# Nanobody variants against a Bacillales MpsC domain protein

The target was the Na+-translocating membrane potential-generating system MpsC domain-containing protein from Bacillales.

Target sequence: MTVSTSKLSQTIKKDLAYLYNRVNQEIYGTGVKKQRIETFDDRVIIFAQHKRVQALHMLSQNFHHLTISVDSALIVEFKSLFKGMIEDALHLKVRTILKDYDPVTEEACTIIYFEE

Starting nanobody, numbered sequentially along the chain: EVQLLESGGGEVQPGGSLRLSCAASGFTFSRYVMSWYRQAPGKQREWVSTILKDGGTLYAESVKGRFTISRDNAKNTLYLQMSSLRAEDTAVYYCAKIYYDDDNDLFSGGDPEYWGQGTLVTVKP

Predicted starting complex, target first:
Amino acid sequence: MTVSTSKLSQTIKKDLAYLYNRVNQEIYGTGVKKQRIETFDDRVIIFAQHKRVQALHMLSQNFHHLTISVDSALIVEFKSLFKGMIEDALHLKVRTILKDYDPVTEEACTIIYFEE
Amino acid sequence: EVQLLESGGGEVQPGGSLRLSCAASGFTFSRYVMSWYRQAPGKQREWVSTILKDGGTLYAESVKGRFTISRDNAKNTLYLQMSSLRAEDTAVYYCAKIYYDDDNDLFSGGDPEYWGQGTLVTVKP
Repeated sequence: MTVSTSKLSQTIKKDLAYLYNRVNQEIYGTGVKKQRIETFDDRVIIFAQHKRVQALHMLSQNFHHLTISVDSALIVEFKSLFKGMIEDALHLKVRTILKDYDPVTEEACTIIYFEE
Repeated sequence: EVQLLESGGGEVQPGGSLRLSCAASGFTFSRYVMSWYRQAPGKQREWVSTILKDGGTLYAESVKGRFTISRDNAKNTLYLQMSSLRAEDTAVYYCAKIYYDDDNDLFSGGDPEYWGQGTLVTVKP
């Protein structure tokens, strides 16, 4: 199914917000505090704020490099799960997802690139 | 005011089927993600299924392949078709409206905002 980018921006934001929050609960054990979604012709950008996994927060002073590695692994798992949900539930083809999370500010950014 | 009224519950034998309905009013039904939750005696309320605005569906692993969520936006009604029912499906089932802030690009939650009163499904041992 092909969806125009303008229809994508008007129709899909609530659905993407819901899916993002579900994945966030699965991966980080918590939903998002705040979420903003911006749409462009061929991509969507999601800004979100959420708490770091509590165990990582507790370990960060004494095991800094370990906690950073785990943060990175969680991002990899998040991207895989989110892509699967988008493709299965929305029937859109995802080319790639780029994502980063700053545990100090609790800010996250996710960019979804769609096929076509 | 938002109202959600579930119906269609009852007693059924293992392997049986039921169709639950949720009549919605007080909001523009077609603009919202809708979900079913259930609560078994002595347990916490758990997510069962979600239907997205454009019709995409999500299911808890325990019900995949047995339950089908659907919606009729013309009738403002959410449905849950349950088949191959098992004893562990015994619960009060709740229809839920998922909240998002539509007036700007700031979304918060994705959690249930309003719940119905529930409808009891009992699967005999």

None of these binders was made or assayed, and every structure and binding effect described here is a prediction.

## 1. D105→W + L106→Y

Both edits lay in the binder's CDR3, where D105 formed a salt bridge with target K13 and L106 grazed target Q35. Our calculations indicated that the pair disfavored complex formation, so the starting design remained the baseline.

The variant could not be placed on the target reliably, leaving its contacts unknown. Adjacent bulky aromatics may have been hard to accommodate, but neither edit could be blamed alone.

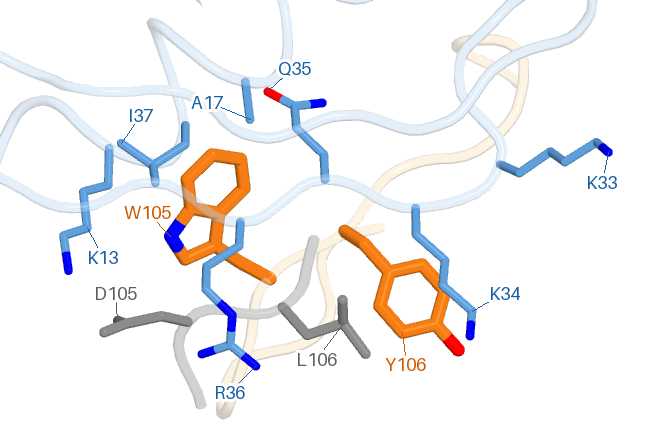
D105→W + L106→Y overlaid on the starting complex, with old side chains in gray, new ones in orange, and target residues including K13 and Q35 in blue. Dashes in these pictures mark polar contacts in a single prediction; only those that persist from model to model count as bonds in the text.

## 2. Y32→N

Y32 in the binder's CDR1 made only marginal contact with target K14. Compared with the baseline, Y32→N produced equivalent predicted binding and was not kept.

Asparagine was just as peripheral, and binder K53 stopped packing against target K14. The aromatic ring at position 32 appeared to contribute little.

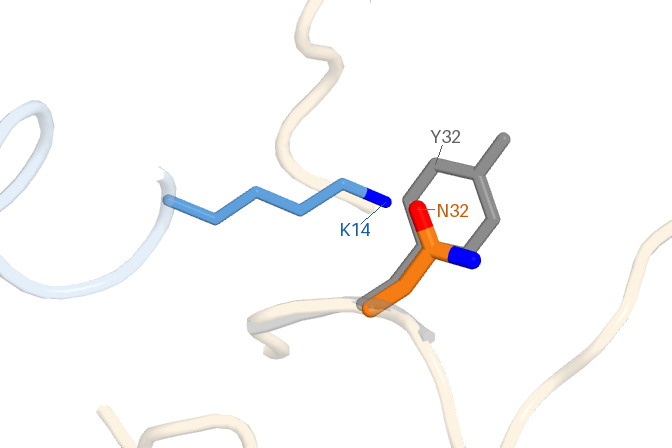
Y32→N beside target K14.

## 3. D54→S + Y100→K

In CDR2, binder D54 sat near the similarly charged target D15. In CDR3, Y100 lay against target K14, A17 and Y18 and hydrogen-bonded to the Y18 backbone. The computed outcome was a gain in binding, and this variant became the baseline.

S54 hydrogen-bonded to target D15 through both backbone and side chain. K100 found no lasting partner, and the binder lost the D102 and D105 salt bridges and the R31 backbone bond to target K14. Replacing a repelling carboxylate with a hydroxyl plausibly outweighed those losses, although the edits were not tried separately.

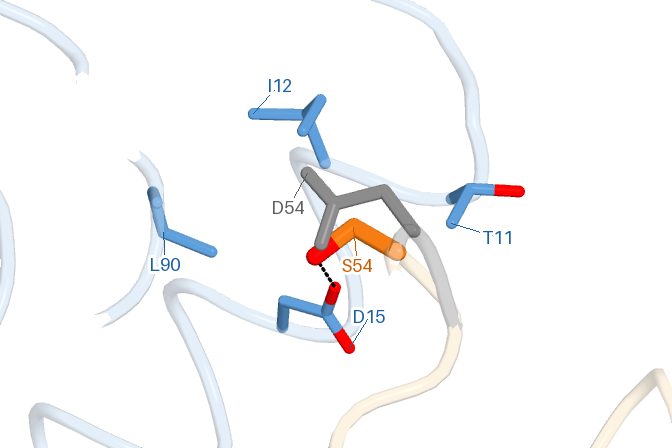
D54→S with target T11, I12, D15 and L90.

## 4. L106→E + S108→L

In the new baseline, CDR3 residue L106 rested against target K13, K14 and I37, while S108 skimmed target N21 and V32. The binder carrying both edits showed no change in predicted affinity, and the baseline stood.

E106 only brushed target K34, Q35 and R36, as L108 did K33 and K34. Binder L58 also left target A89. The glutamate formed no salt bridge with its basic neighbors, which may explain why its charge brought no benefit.

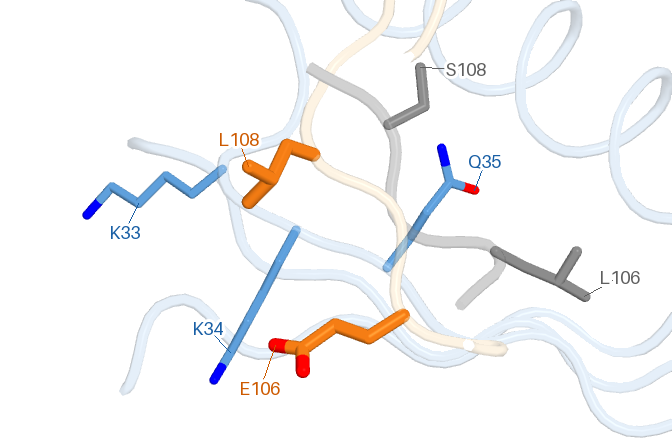
L106→E + S108→L near target K33, K34 and Q35, with the earlier binder superposed on the variant complex.

## 5. G110→S

Binder G110, in CDR3, lay just within reach of target N21 and Q25. The calculations indicated that G110→S was neutral toward complex formation, so glycine stayed.

Serine packed against target Y18 and N21 and hydrogen-bonded to N21 and Q25, while binder K53 was no longer close to the charge of target K14. The new bonds may only have repaid the cost of stripping water from these polar groups.

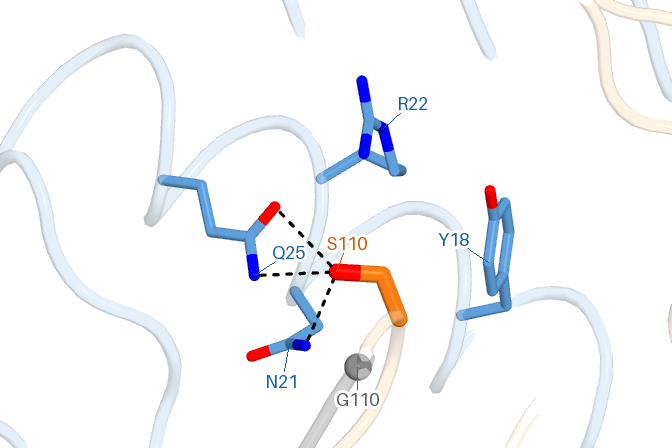
G110→S with target Y18, N21, R22 and Q25.

## 6. Y99→T

In the baseline CDR3, Y99 leaned on target Y18 and hydrogen-bonded to its backbone. Y99→T gave modelled binding on a par with the baseline and was set aside.

Threonine made no persistent contact. Elsewhere, binder F107 gained packing against target K14, and D105 recovered its salt bridge with target K13 but also approached the acidic E38. These adjustments in the loop may have offset the missing ring.

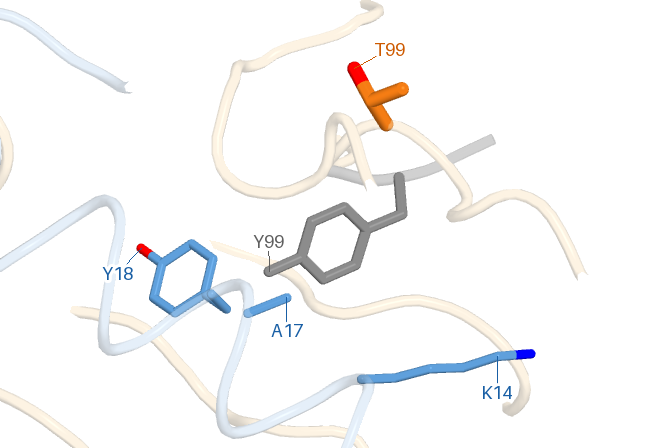
Y99→T near target K14, A17 and Y18.

## 7. S54→M + G109→S

Binder S54 held target D15 through backbone and side-chain hydrogen bonds, and the backbone of G109 in CDR3 bonded to target N21. The predicted outcome was no real change in binding, and neither edit was retained.

M54 kept the backbone bond and packed against target T11, I12 and L90. S109 lost the bond to N21, and binder L58 moved off target A89. New nonpolar packing possibly balanced the lost bonds, suggesting that position 54 did not strictly need a hydroxyl.

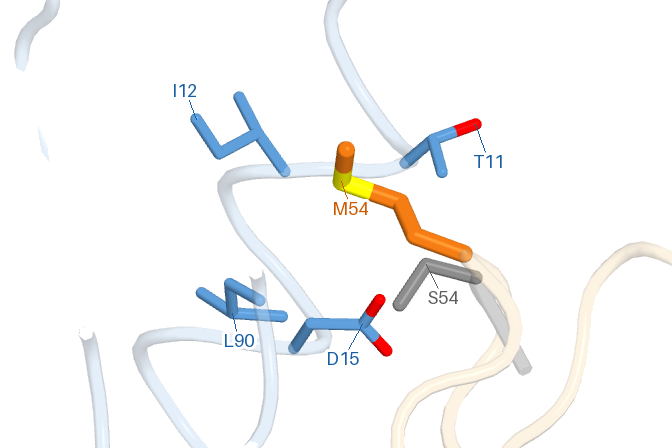
S54→M among target T11, I12, D15 and L90.

## 8. Y99→V

This edit put a small branched side chain in place of binder Y99, which contacted target Y18 and its backbone. Relative to the baseline, the variant showed no change in computed affinity and was not carried forward.

Like threonine, valine had no stable contact with the target, though the backbone of binder D101 gained a hydrogen bond to target K14. The Y99 contacts again looked replaceable.

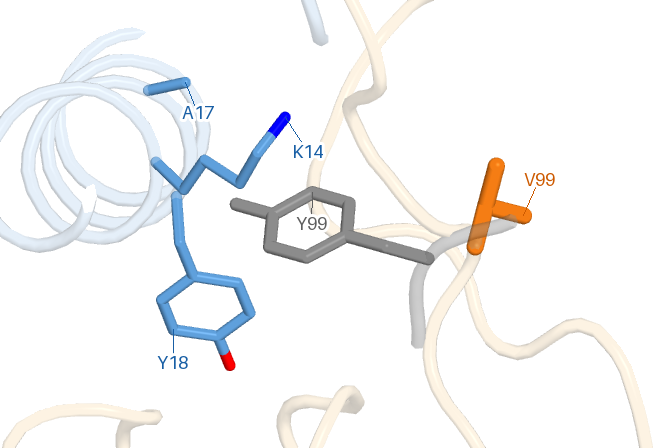
Y99→V near target K14, A17 and Y18.

## 9. Y99→I + L106→Y

Within CDR3, Y99 engaged target Y18, and L106 lay against target K13, K14 and I37. Our calculations found the pair neutral toward complex formation, leaving the baseline unchanged.

I99 did not hold on to the target, while Y106 settled against target K34 and R36, whose long side chains can support an aromatic ring. This tolerance of tyrosine cast some suspicion on D105→W in variant 1, although the surrounding sequence differed.

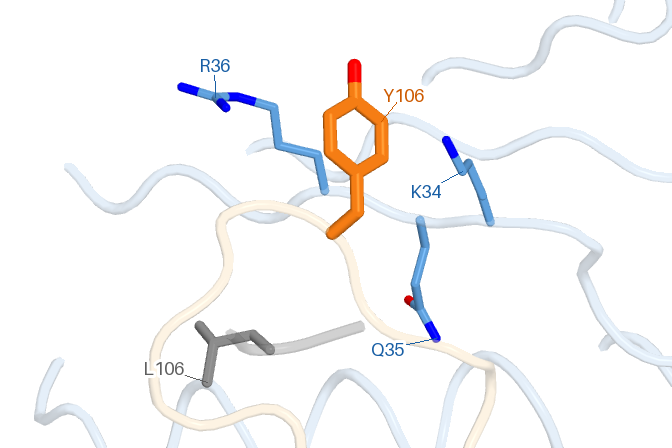
L106→Y beside target K34, Q35 and R36, with the earlier binder superposed on the variant complex.

## 10. K53→V

Binder K53, in CDR2, packed against target K14, bringing positive charges together, and its backbone bonded to target D15. Compared with the baseline, K53→V produced much tighter predicted binding and was adopted.

Valine preserved the backbone bond and packed against target T11 and K14. Binder R31 regained its backbone bond to K14, while L58 lost contact with target Y18 and A89. The gain belonged to this edit alone, probably because a compact nonpolar group could rest on the hydrocarbon stem of K14 without repelling its charged tip.

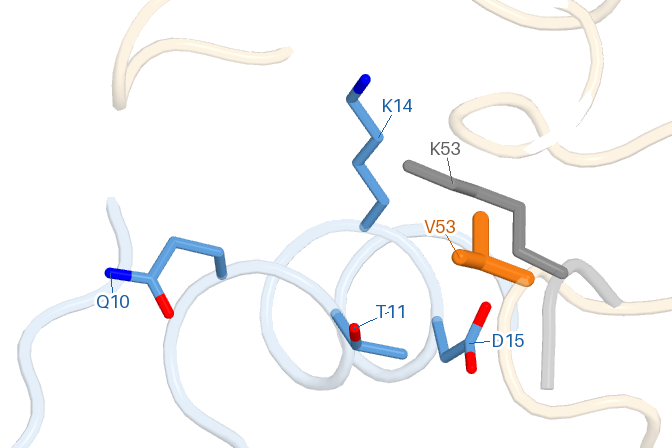
K53→V with target Q10, T11, K14 and D15.

## 11. R31→S + V33→I

In CDR1, the R31 backbone bonded to target K14, and V33 touched target Y18. The modelled result was essentially unchanged binding, so both edits were dropped.

S31 and I33 reproduced the old contacts, consistent with a backbone bond depending little on the side chain and with isoleucine resembling valine. Target Y18 exchanged its contact with binder Y99 for one with L58, and binder G109 bonded to target N21.

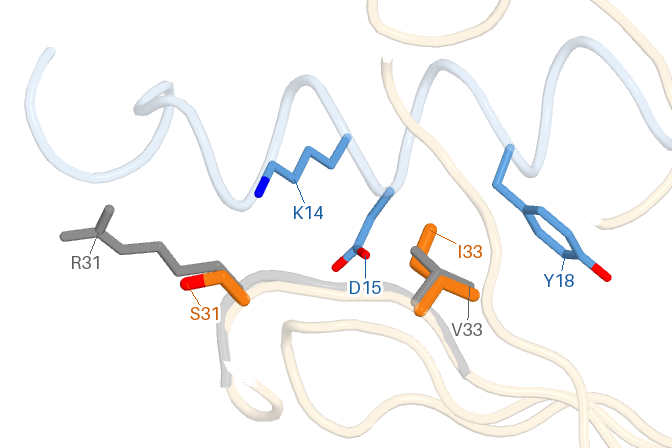
R31→S + V33→I with target K14, D15 and Y18.

## 12. L52→M + F107→I

L52 in CDR2 sat against target D15, Y18 and L19. F107 in CDR3 covered target K13, K14, A17 and I37 and made a backbone-to-backbone hydrogen bond with Q35. Against the baseline, the edited binder showed a loss of predicted affinity and was rejected.

M52 kept the leucine's contacts and extended to target A89 and L90. I107 lost the phenylalanine's packing and backbone bond, merely skirting target V32, K33 and K34. New contacts from binder L106 to target Q35 and from G109 to target V32 did not rescue the variant. Losing the ring that spanned the target's helix and strand was the likelier cause, though it was not isolated.

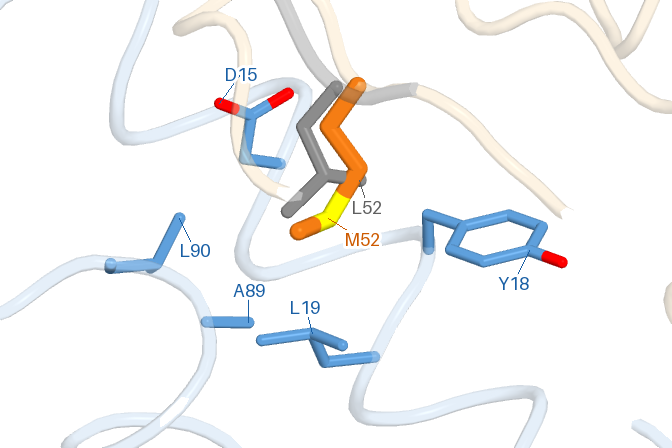
L52→M with target D15, Y18, L19, A89 and L90.

## 13. K100→Y + S108→F

These CDR3 edits restored the starting tyrosine in place of K100, which had no consistent partner, and enlarged S108, which lightly touched target V32 and K33. The predicted outcome was a gain in binding, and the variant became the baseline.

Y100 packed against target K14, and F108 against target K34. Binder D102 regained its salt bridge with K14, D105 bonded to target Q10, and L106 reached K34, while Y99 released target Y18. Rings lying along lysine side chains may have steadied the loop, though the credit could not be divided. The result also suggested that variant 3 had improved despite Y100→K.

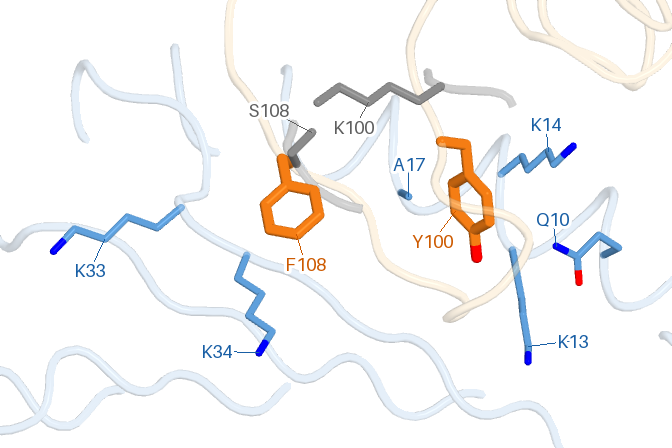
K100→Y + S108→F with target residues including Q10, K14 and K34.

## 14. V33→P + F108→E

V33 in CDR1 rested on target Y18, and F108 in CDR3 on target K34. Our calculations indicated that these edits disfavored complex formation, and the baseline was kept.

P33 contacted target K14 instead of Y18, and E108 stayed against K34 without forming a salt bridge. Binder V53, L106 and F107 lost packing against target K14, K34 and Y18, respectively, although binder Y32, V53 and L58 picked up other contacts. Proline may have distorted the end of CDR1, or glutamate may have supported CDR3 less well than a ring.

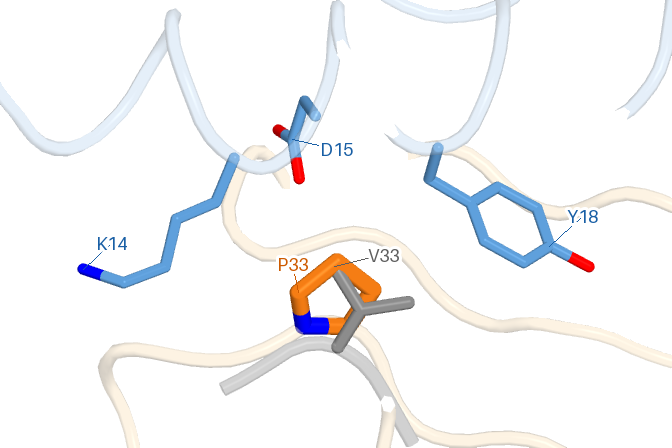
V33→P with target K14, D15 and Y18.

## 15. T50→W + V53→Y

In CDR2, T50 packed against and hydrogen-bonded to target Y18. V53 contacted target T11 and K14, with its backbone bonded to D15. Compared with the baseline, the pair produced much looser predicted binding and was discarded.

W50 kept the Y18 interactions and added target L19, R22 and M85, while Y53 retained the valine's partners. Binder L58 shifted from target L19 to A89, W47 lost target R22, and R31 lost its bond to target K14. The larger rings probably displaced neighbors that already fitted well, though the contacts did not fully explain so large a loss.

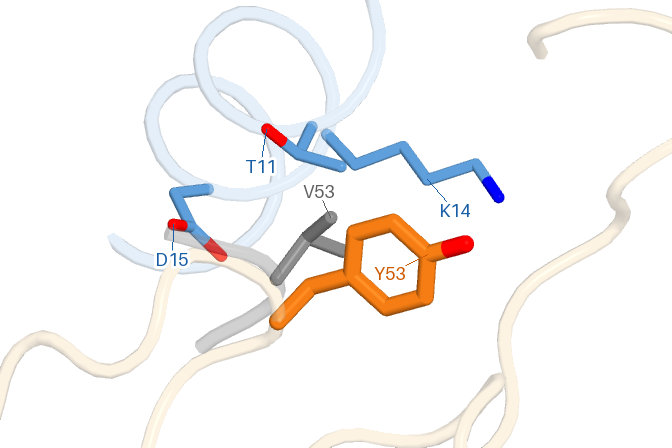
V53→Y with target T11, K14 and D15.

## The final design and the target's preferences

Variant 13 was the best design overall, differing from the start by K53→V + D54→S + S108→F. Its predicted binding was far better than that of the starting nanobody, and its interface was modelled with confidence.

Final sequence: EVQLLESGGGEVQPGGSLRLSCAASGFTFSRYVMSWYRQAPGKQREWVSTILVSGGTLYAESVKGRFTISRDNAKNTLYLQMSSLRAEDTAVYYCAKIYYDDDNDLFFGGDPEYWGQGTLVTVKP

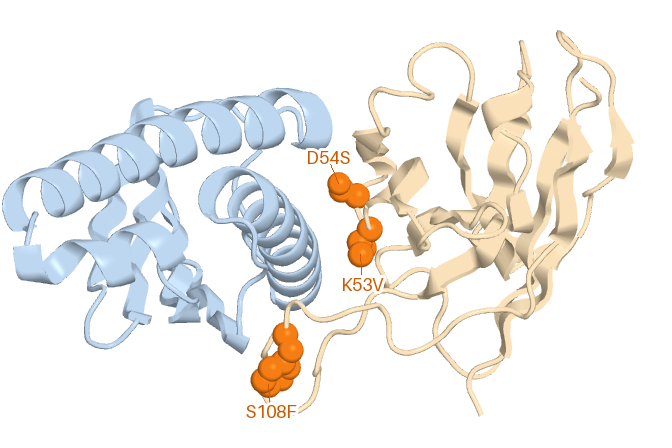
The final complex, with the target in pale blue, the binder in pale orange, and the side chains that differ from the start as orange spheres.

The predictions favored a binder that surrounded Y18 on the target helix with largely nonpolar side chains. Binder V33, T50, L52, I98 and F107 packed against it, W47 and T50 hydrogen-bonded to it, and L58 covered nearby target L19 and M85.

Beside target K14 and D15, the predictions favored uncharged CDR2 residues: a compact valine at 53 and a serine at 54, where methionine also seemed tolerable. In CDR3 they favored aromatics at 100, 107 and 108, with the backbones of F107 and G109 bonded to target Q35 and V32. Acidic binder residues D102 and D105 paired with target K14 and K13, although variant 3 improved without those bridges. Binder positions 31, 32, 99 and 110 accepted the edits tried without benefit.

The calculations argued against like charges next to target K14 or D15. On the weaker evidence of paired edits, they also disfavored large aromatics together at 50 and 53 or at 105 and 106, loss of the F107 ring, and proline at 33 combined with glutamate at 108. Extra contacts alone did not reliably improve predicted binding, and the clearest gain from a single edit came with removing a charge conflict while preserving the packing and backbone bond at that position.